User: The target is a ricin B lectin domain-containing protein from Aspergillus.

Target sequence: MAAPLNDFNGPGLYLIQVQHSKKYLDLDDSKKANHTKVQQWGSRKHHEDQKWVVAAAGRDEYLILADKAGTYLTAPEKDREPATGNLTSPTDKHVRWKFVYAEDGAYFIHSVAHPNSVLDVKGISQEDGAPVLVFPLNKQKNQQWKLVPTK

Starting binder: DDDEELDAALEEEIEFSYGDLSISELEAKREKLLAGFEDPEDRERFARSFERVIRRIEERRRRR

All structures and outcomes here are computed predictions, not measurements.

Does the first step, F16W with S49N in the binder, bring any binding benefit?

Model: Yes, a predicted benefit, making this the current lead. W16 gives up packing against target K122 and L133, keeps R80 and F135, and adds a hydrogen bond to the R80 backbone. That bond may explain the gain, though N49, which has no stable target contact, arrives with it.

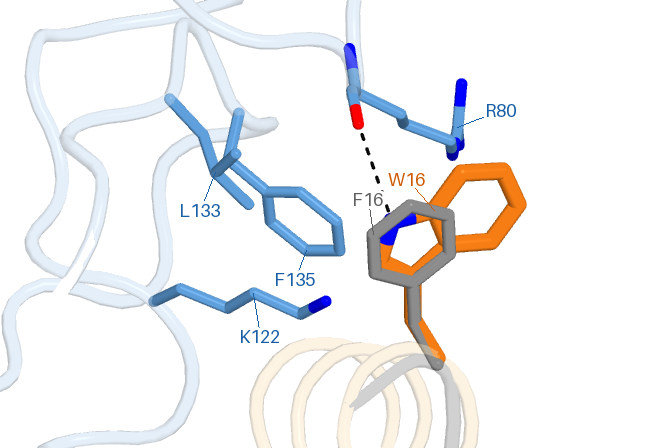
F16W beside target R80, K122, L133 and F135, with the old side chain gray, the new one orange and target residues blue. These views use one predicted model apiece and draw its polar contacts as dashes; the text goes by what most predictions agree on, which may be fewer bonds.

User: What is the expected affinity change for R30K with F37L?

Model: A predicted decrease. Binder position 30 stays off the interface, while loop position 37 goes from grazing target Q140 to grazing I124. Salt bridges to target K141 even appear, so the contacts don't explain the loss.

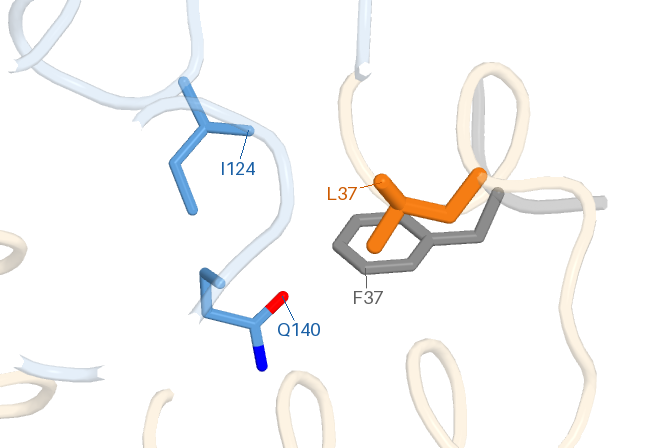
F37L near target I124 and Q140.

User: Does binding survive E12D and L33F intact?

Model: No, it is predicted to weaken. D12 loses the salt bridge to target R80 and contact with F135, probably because aspartate is too short. F33 settles against target S125, Q126 and E127 without rescuing the pair.

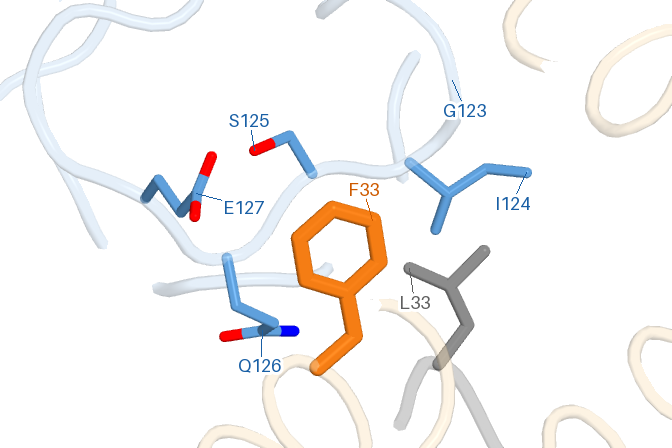
L33F beside target residues G123 through E127.

User: Any benefit from E13H with L21Y?

Model: None, the pair is a predicted liability. E13 hydrogen-bonds to target N138, N142 and the G123 backbone. Histidine removes a negative charge near target D120 and bonds to it, but losing that network seems to cost more. Binder position 21 stays clear of the target.

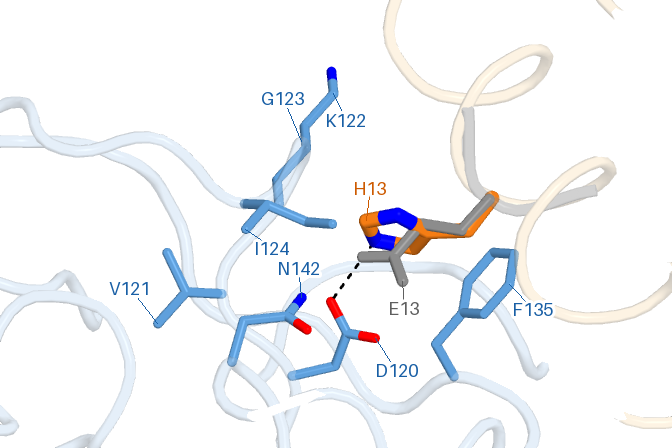
E13H among target D120, G123, F135 and N142.

User: How should affinity change with L6A, W16Y, L34V and F37L?

Model: It rises in the prediction, and all four mutations enter the current lead. Y16 keeps the bond to the target R80 backbone and regains K122 and L133 alongside F135, apparently combining the advantages of both earlier rings. A6 still meets target N138 and K139, L37 brushes the surface, and V34 has no stable contact. No single mutation can take the credit.

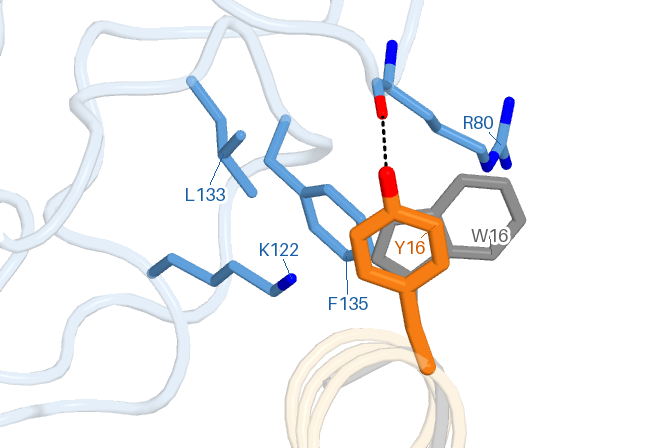
W16Y beside target R80, K122, L133 and F135.

User: Does binding hold up under S24A and R30K?

Model: Yes, predicted binding is about the same, and the current lead stays. Neither position in the binder's second helix engages the target, before or after.

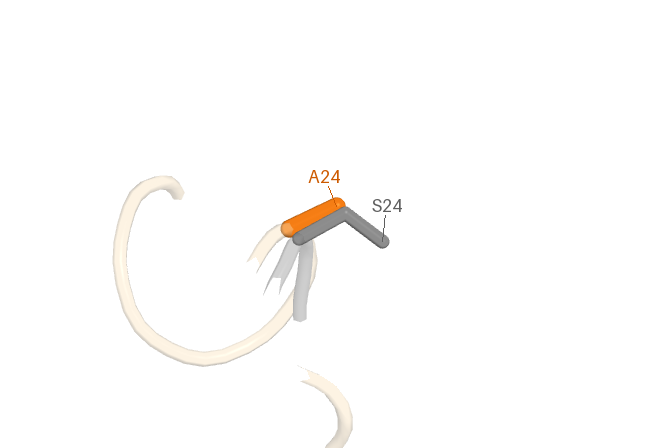
S24A, with no target residue close enough to draw.

User: Is anything gained from L21M with E41K?

Model: No predicted benefit, no harm, so neither is kept. Both sites lack lasting target contacts, which may be why even a charge reversal is tolerated.

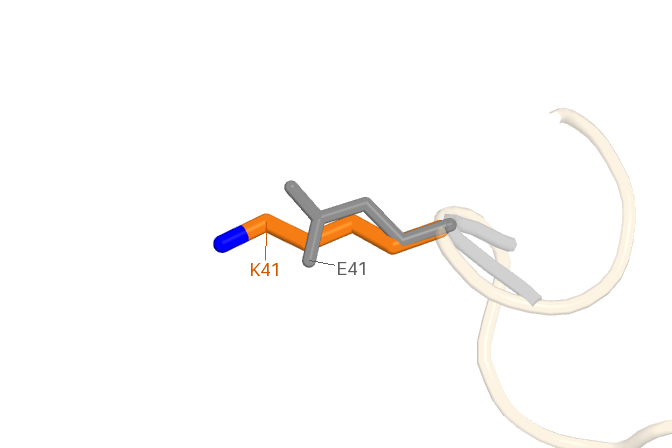
E41K, with no target residue close enough to draw.

User: What affinity change is expected from Y16F with L37F?

Model: A large computed decrease. F16 packs as tyrosine does but lacks its hydroxyl and loses the bond to target R80. F37 makes only glancing contact, while binder G36, D39 and R45 lose polar links to target Q126, K141 and Q140. Either mutation could be responsible.

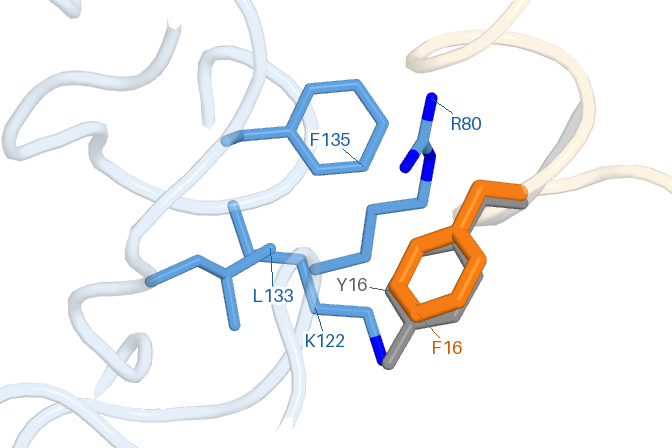
Y16F beside target R80, K122, L133 and F135.

User: Does binding survive E4P and F46L?

Model: Yes, and it is predicted to improve, so both join the current lead. L46, in the third helix, rests against target I124 as phenylalanine does, and position 4 has no stable target contact. Proline can suit the start of a helix, but the contacts leave this gain unexplained.

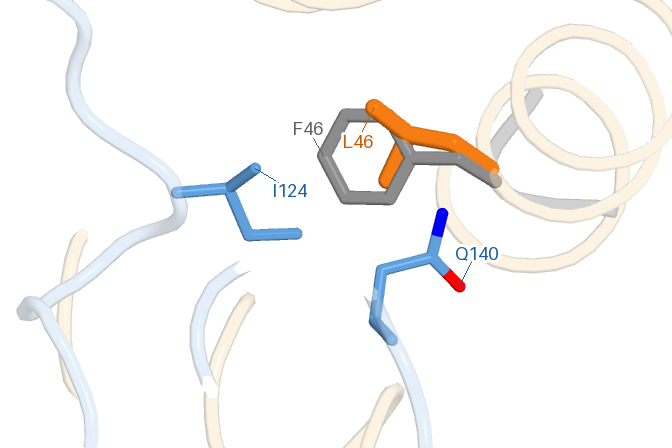
F46L near target I124 and Q140.

User: Any benefit from E5I, A9D, Y16I and L33Q?

Model: None, predicted binding is far weaker. I16 keeps only target F135, losing K122, L133 and the R80 bond, which suggests a branched chain cannot replace the ring. D9 also loses target N138 and I5 a faint touch on L137, although Q33 gains a bond to the target Q126 backbone.

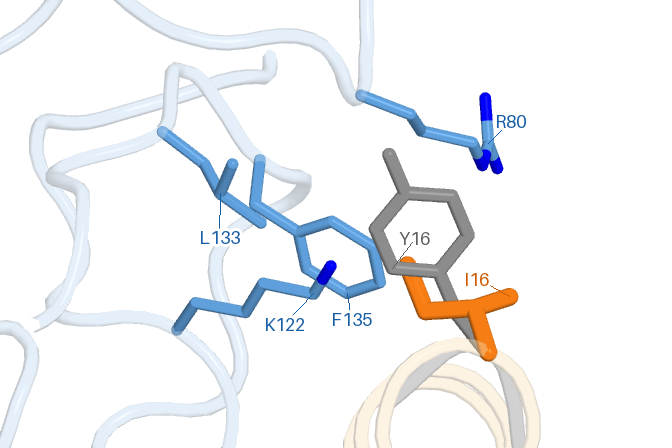
Y16I beside target R80, K122, L133 and F135.

User: What is the expected change for L10F, Y16R, L33A and E38D?

Model: A drop in modelled affinity. R16 loses the backbone bond and puts a positive charge beside target R80, a likely repulsion. F10 adds contacts with target I124 and Q140, A33 also meets I124, and D38 still grazes target K22. Their separate effects are unknown.

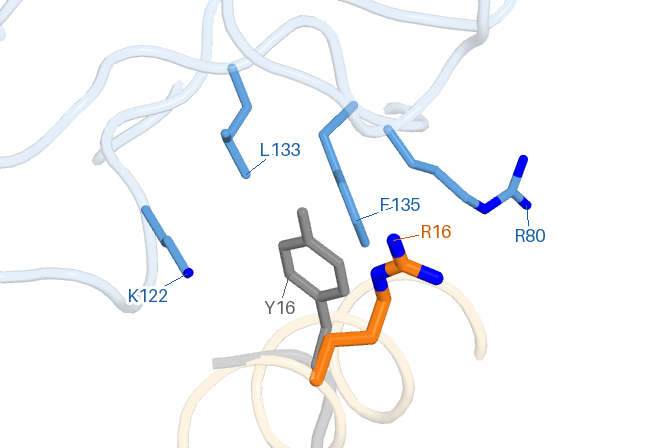
Y16R beside target R80, K122, L133 and F135.

User: Does binding stay intact with Y18K and K32Q?

Model: No, it is predicted to weaken sharply. Y18 lies against target G123 and bonds to its backbone, while K32 forms a salt bridge with target E127. Neither replacement holds any contact, and binder S17 also loses its grip on target K122 and G123.

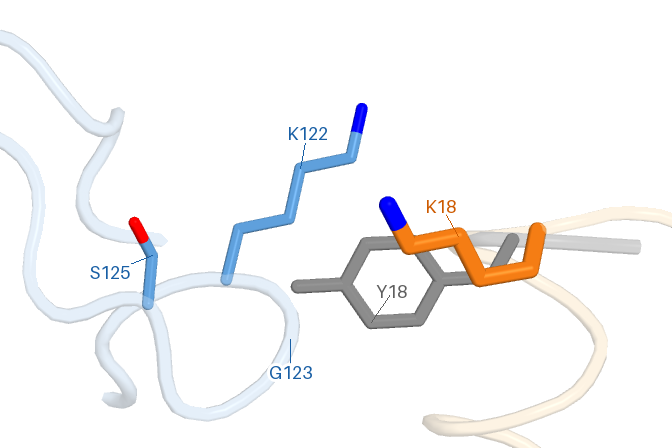
Y18K near target K122, G123 and S125.

User: Do A9F, S17V, E38D and L46Q offer any benefit?

Model: None, this step is a major predicted liability. V17 lacks serine's hydroxyl and loses the bond to target G123. Polar Q46 scarcely reaches the target's hydrophobic I124, and bulky F9 trades target N138 for L137. Any of these may contribute, while D38 keeps the same faint contact.

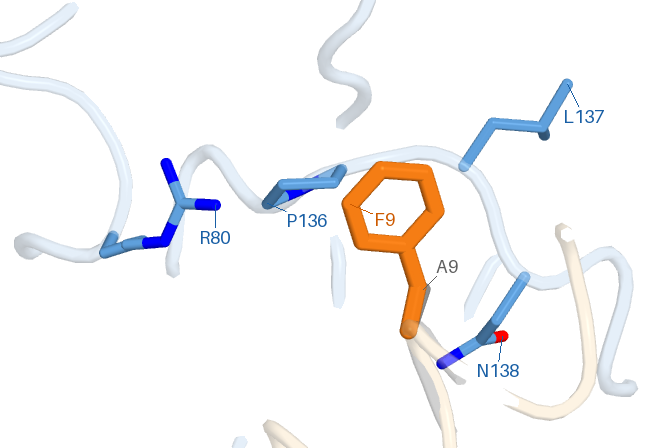
A9F near target R80, P136, L137 and N138.

User: What should E13Y with D42I do to affinity?

Model: Lower it greatly, according to the prediction. The binder cannot be placed reliably, so its new contacts are unknown. Plausibly it misses the hydrogen bonds of E13, the salt bridge from D42 to target K141, or both.

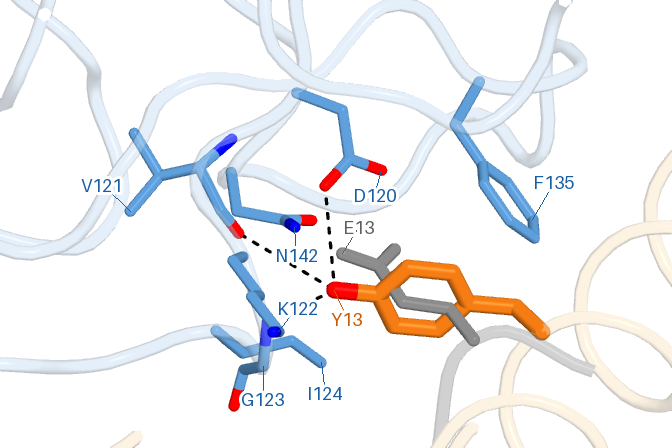
E13Y with target D120, G123, F135 and N142.

User: Does binding survive E5A, Y16F, L37F and R64Q?

Model: Yes, predicted binding is roughly intact, and the current lead stays. F16 again loses the bond to target R80, but F37 now sits against target H20, I124, Q140 and K141, which may compensate. A5 and Q64 contribute little or no contact. The earlier cost of Y16F with L37F thus seems to depend on the surrounding sequence, which now also includes P4 and L46.

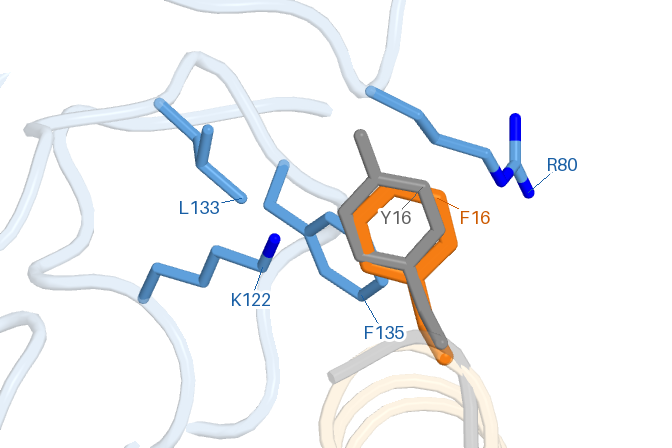
Y16F beside target R80, K122, L133 and F135.

User: Any binding benefit from A9L with Y18M?

Model: None, modelled binding is weaker. M18 still touches target G123 but loses the backbone bond, and L9 keeps target P136 while losing N138. Either the missing hydroxyl or the added bulk could matter.

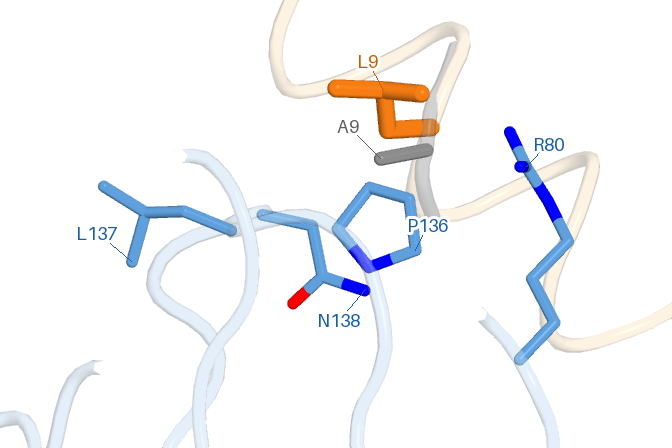
A9L near target R80, P136, L137 and N138.

User: What is the expected affinity change for A9Q with G36L?

Model: A predicted decrease. Q9 retains target P136 and N138, but L36 replaces glycine's backbone hydrogen bond to target Q126 with simple packing. Binder E12, E13 and D42 each lose a contact too, suggesting that the larger side chains disturb the fit.

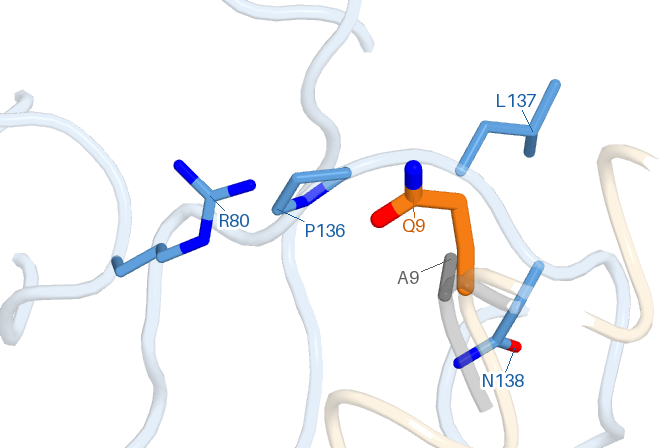
A9Q near target R80, P136, L137 and N138.

User: Does binding come through D3A and L10F intact?

Model: No, it is predicted to be much weaker. A3 loses the salt bridge to target K139. F10 reaches target I124 and Q140 as well as N138, yet binder A6, A9 and E12 each shed a contact, perhaps because the ring displaces the first helix.

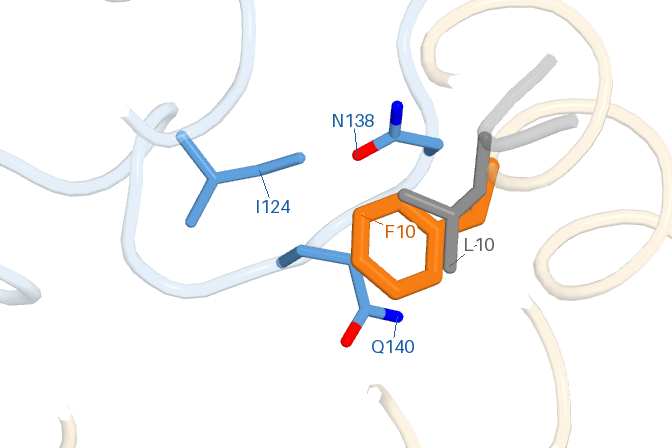
L10F beside target I124, N138 and Q140.

User: Which design is best overall?

Model: The lead from the E4P and F46L step, predicted to bind far better than the start, with a confidently modelled interface. It carries E4P, L6A, F16Y, L34V, F37L, F46L and S49N.

Final binder: DDDPEADAALEEEIEYSYGDLSISELEAKREKLVAGLEDPEDRERLARNFERVIRRIEERRRRR

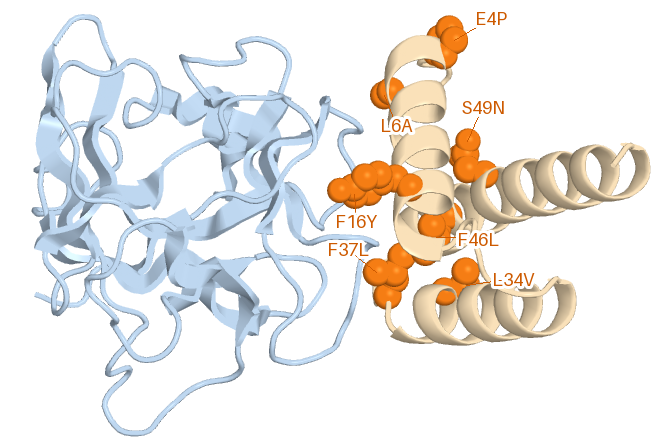
The final complex, with the target pale blue, the binder pale orange and side chains that differ from the start as orange spheres.

User: What does this target want from a binder?

Model: The predictions favor a first helix that hydrogen-bonds to exposed target backbone, with E13, S17 and Y18 reaching G123 and Y16 reaching R80. Position 16 suits an aromatic ring against target K122, L133 and F135, with tyrosine's hydroxyl dispensable in one context.

Around that core, they favor complementary charges: D3 for target K139, E12 for R80, K32 for E127, and D39 and D42 for K141. They also favor small residues at binder positions 9 and 36, and leucine at 10 and 46.

They disfavor replacing E13, shortening E12, putting isoleucine or arginine at 16, removing the hydroxyls at 17 and 18, and adding bulk at 9, 10 or 36. Because every step combines mutations, each of these preferences remains an inference.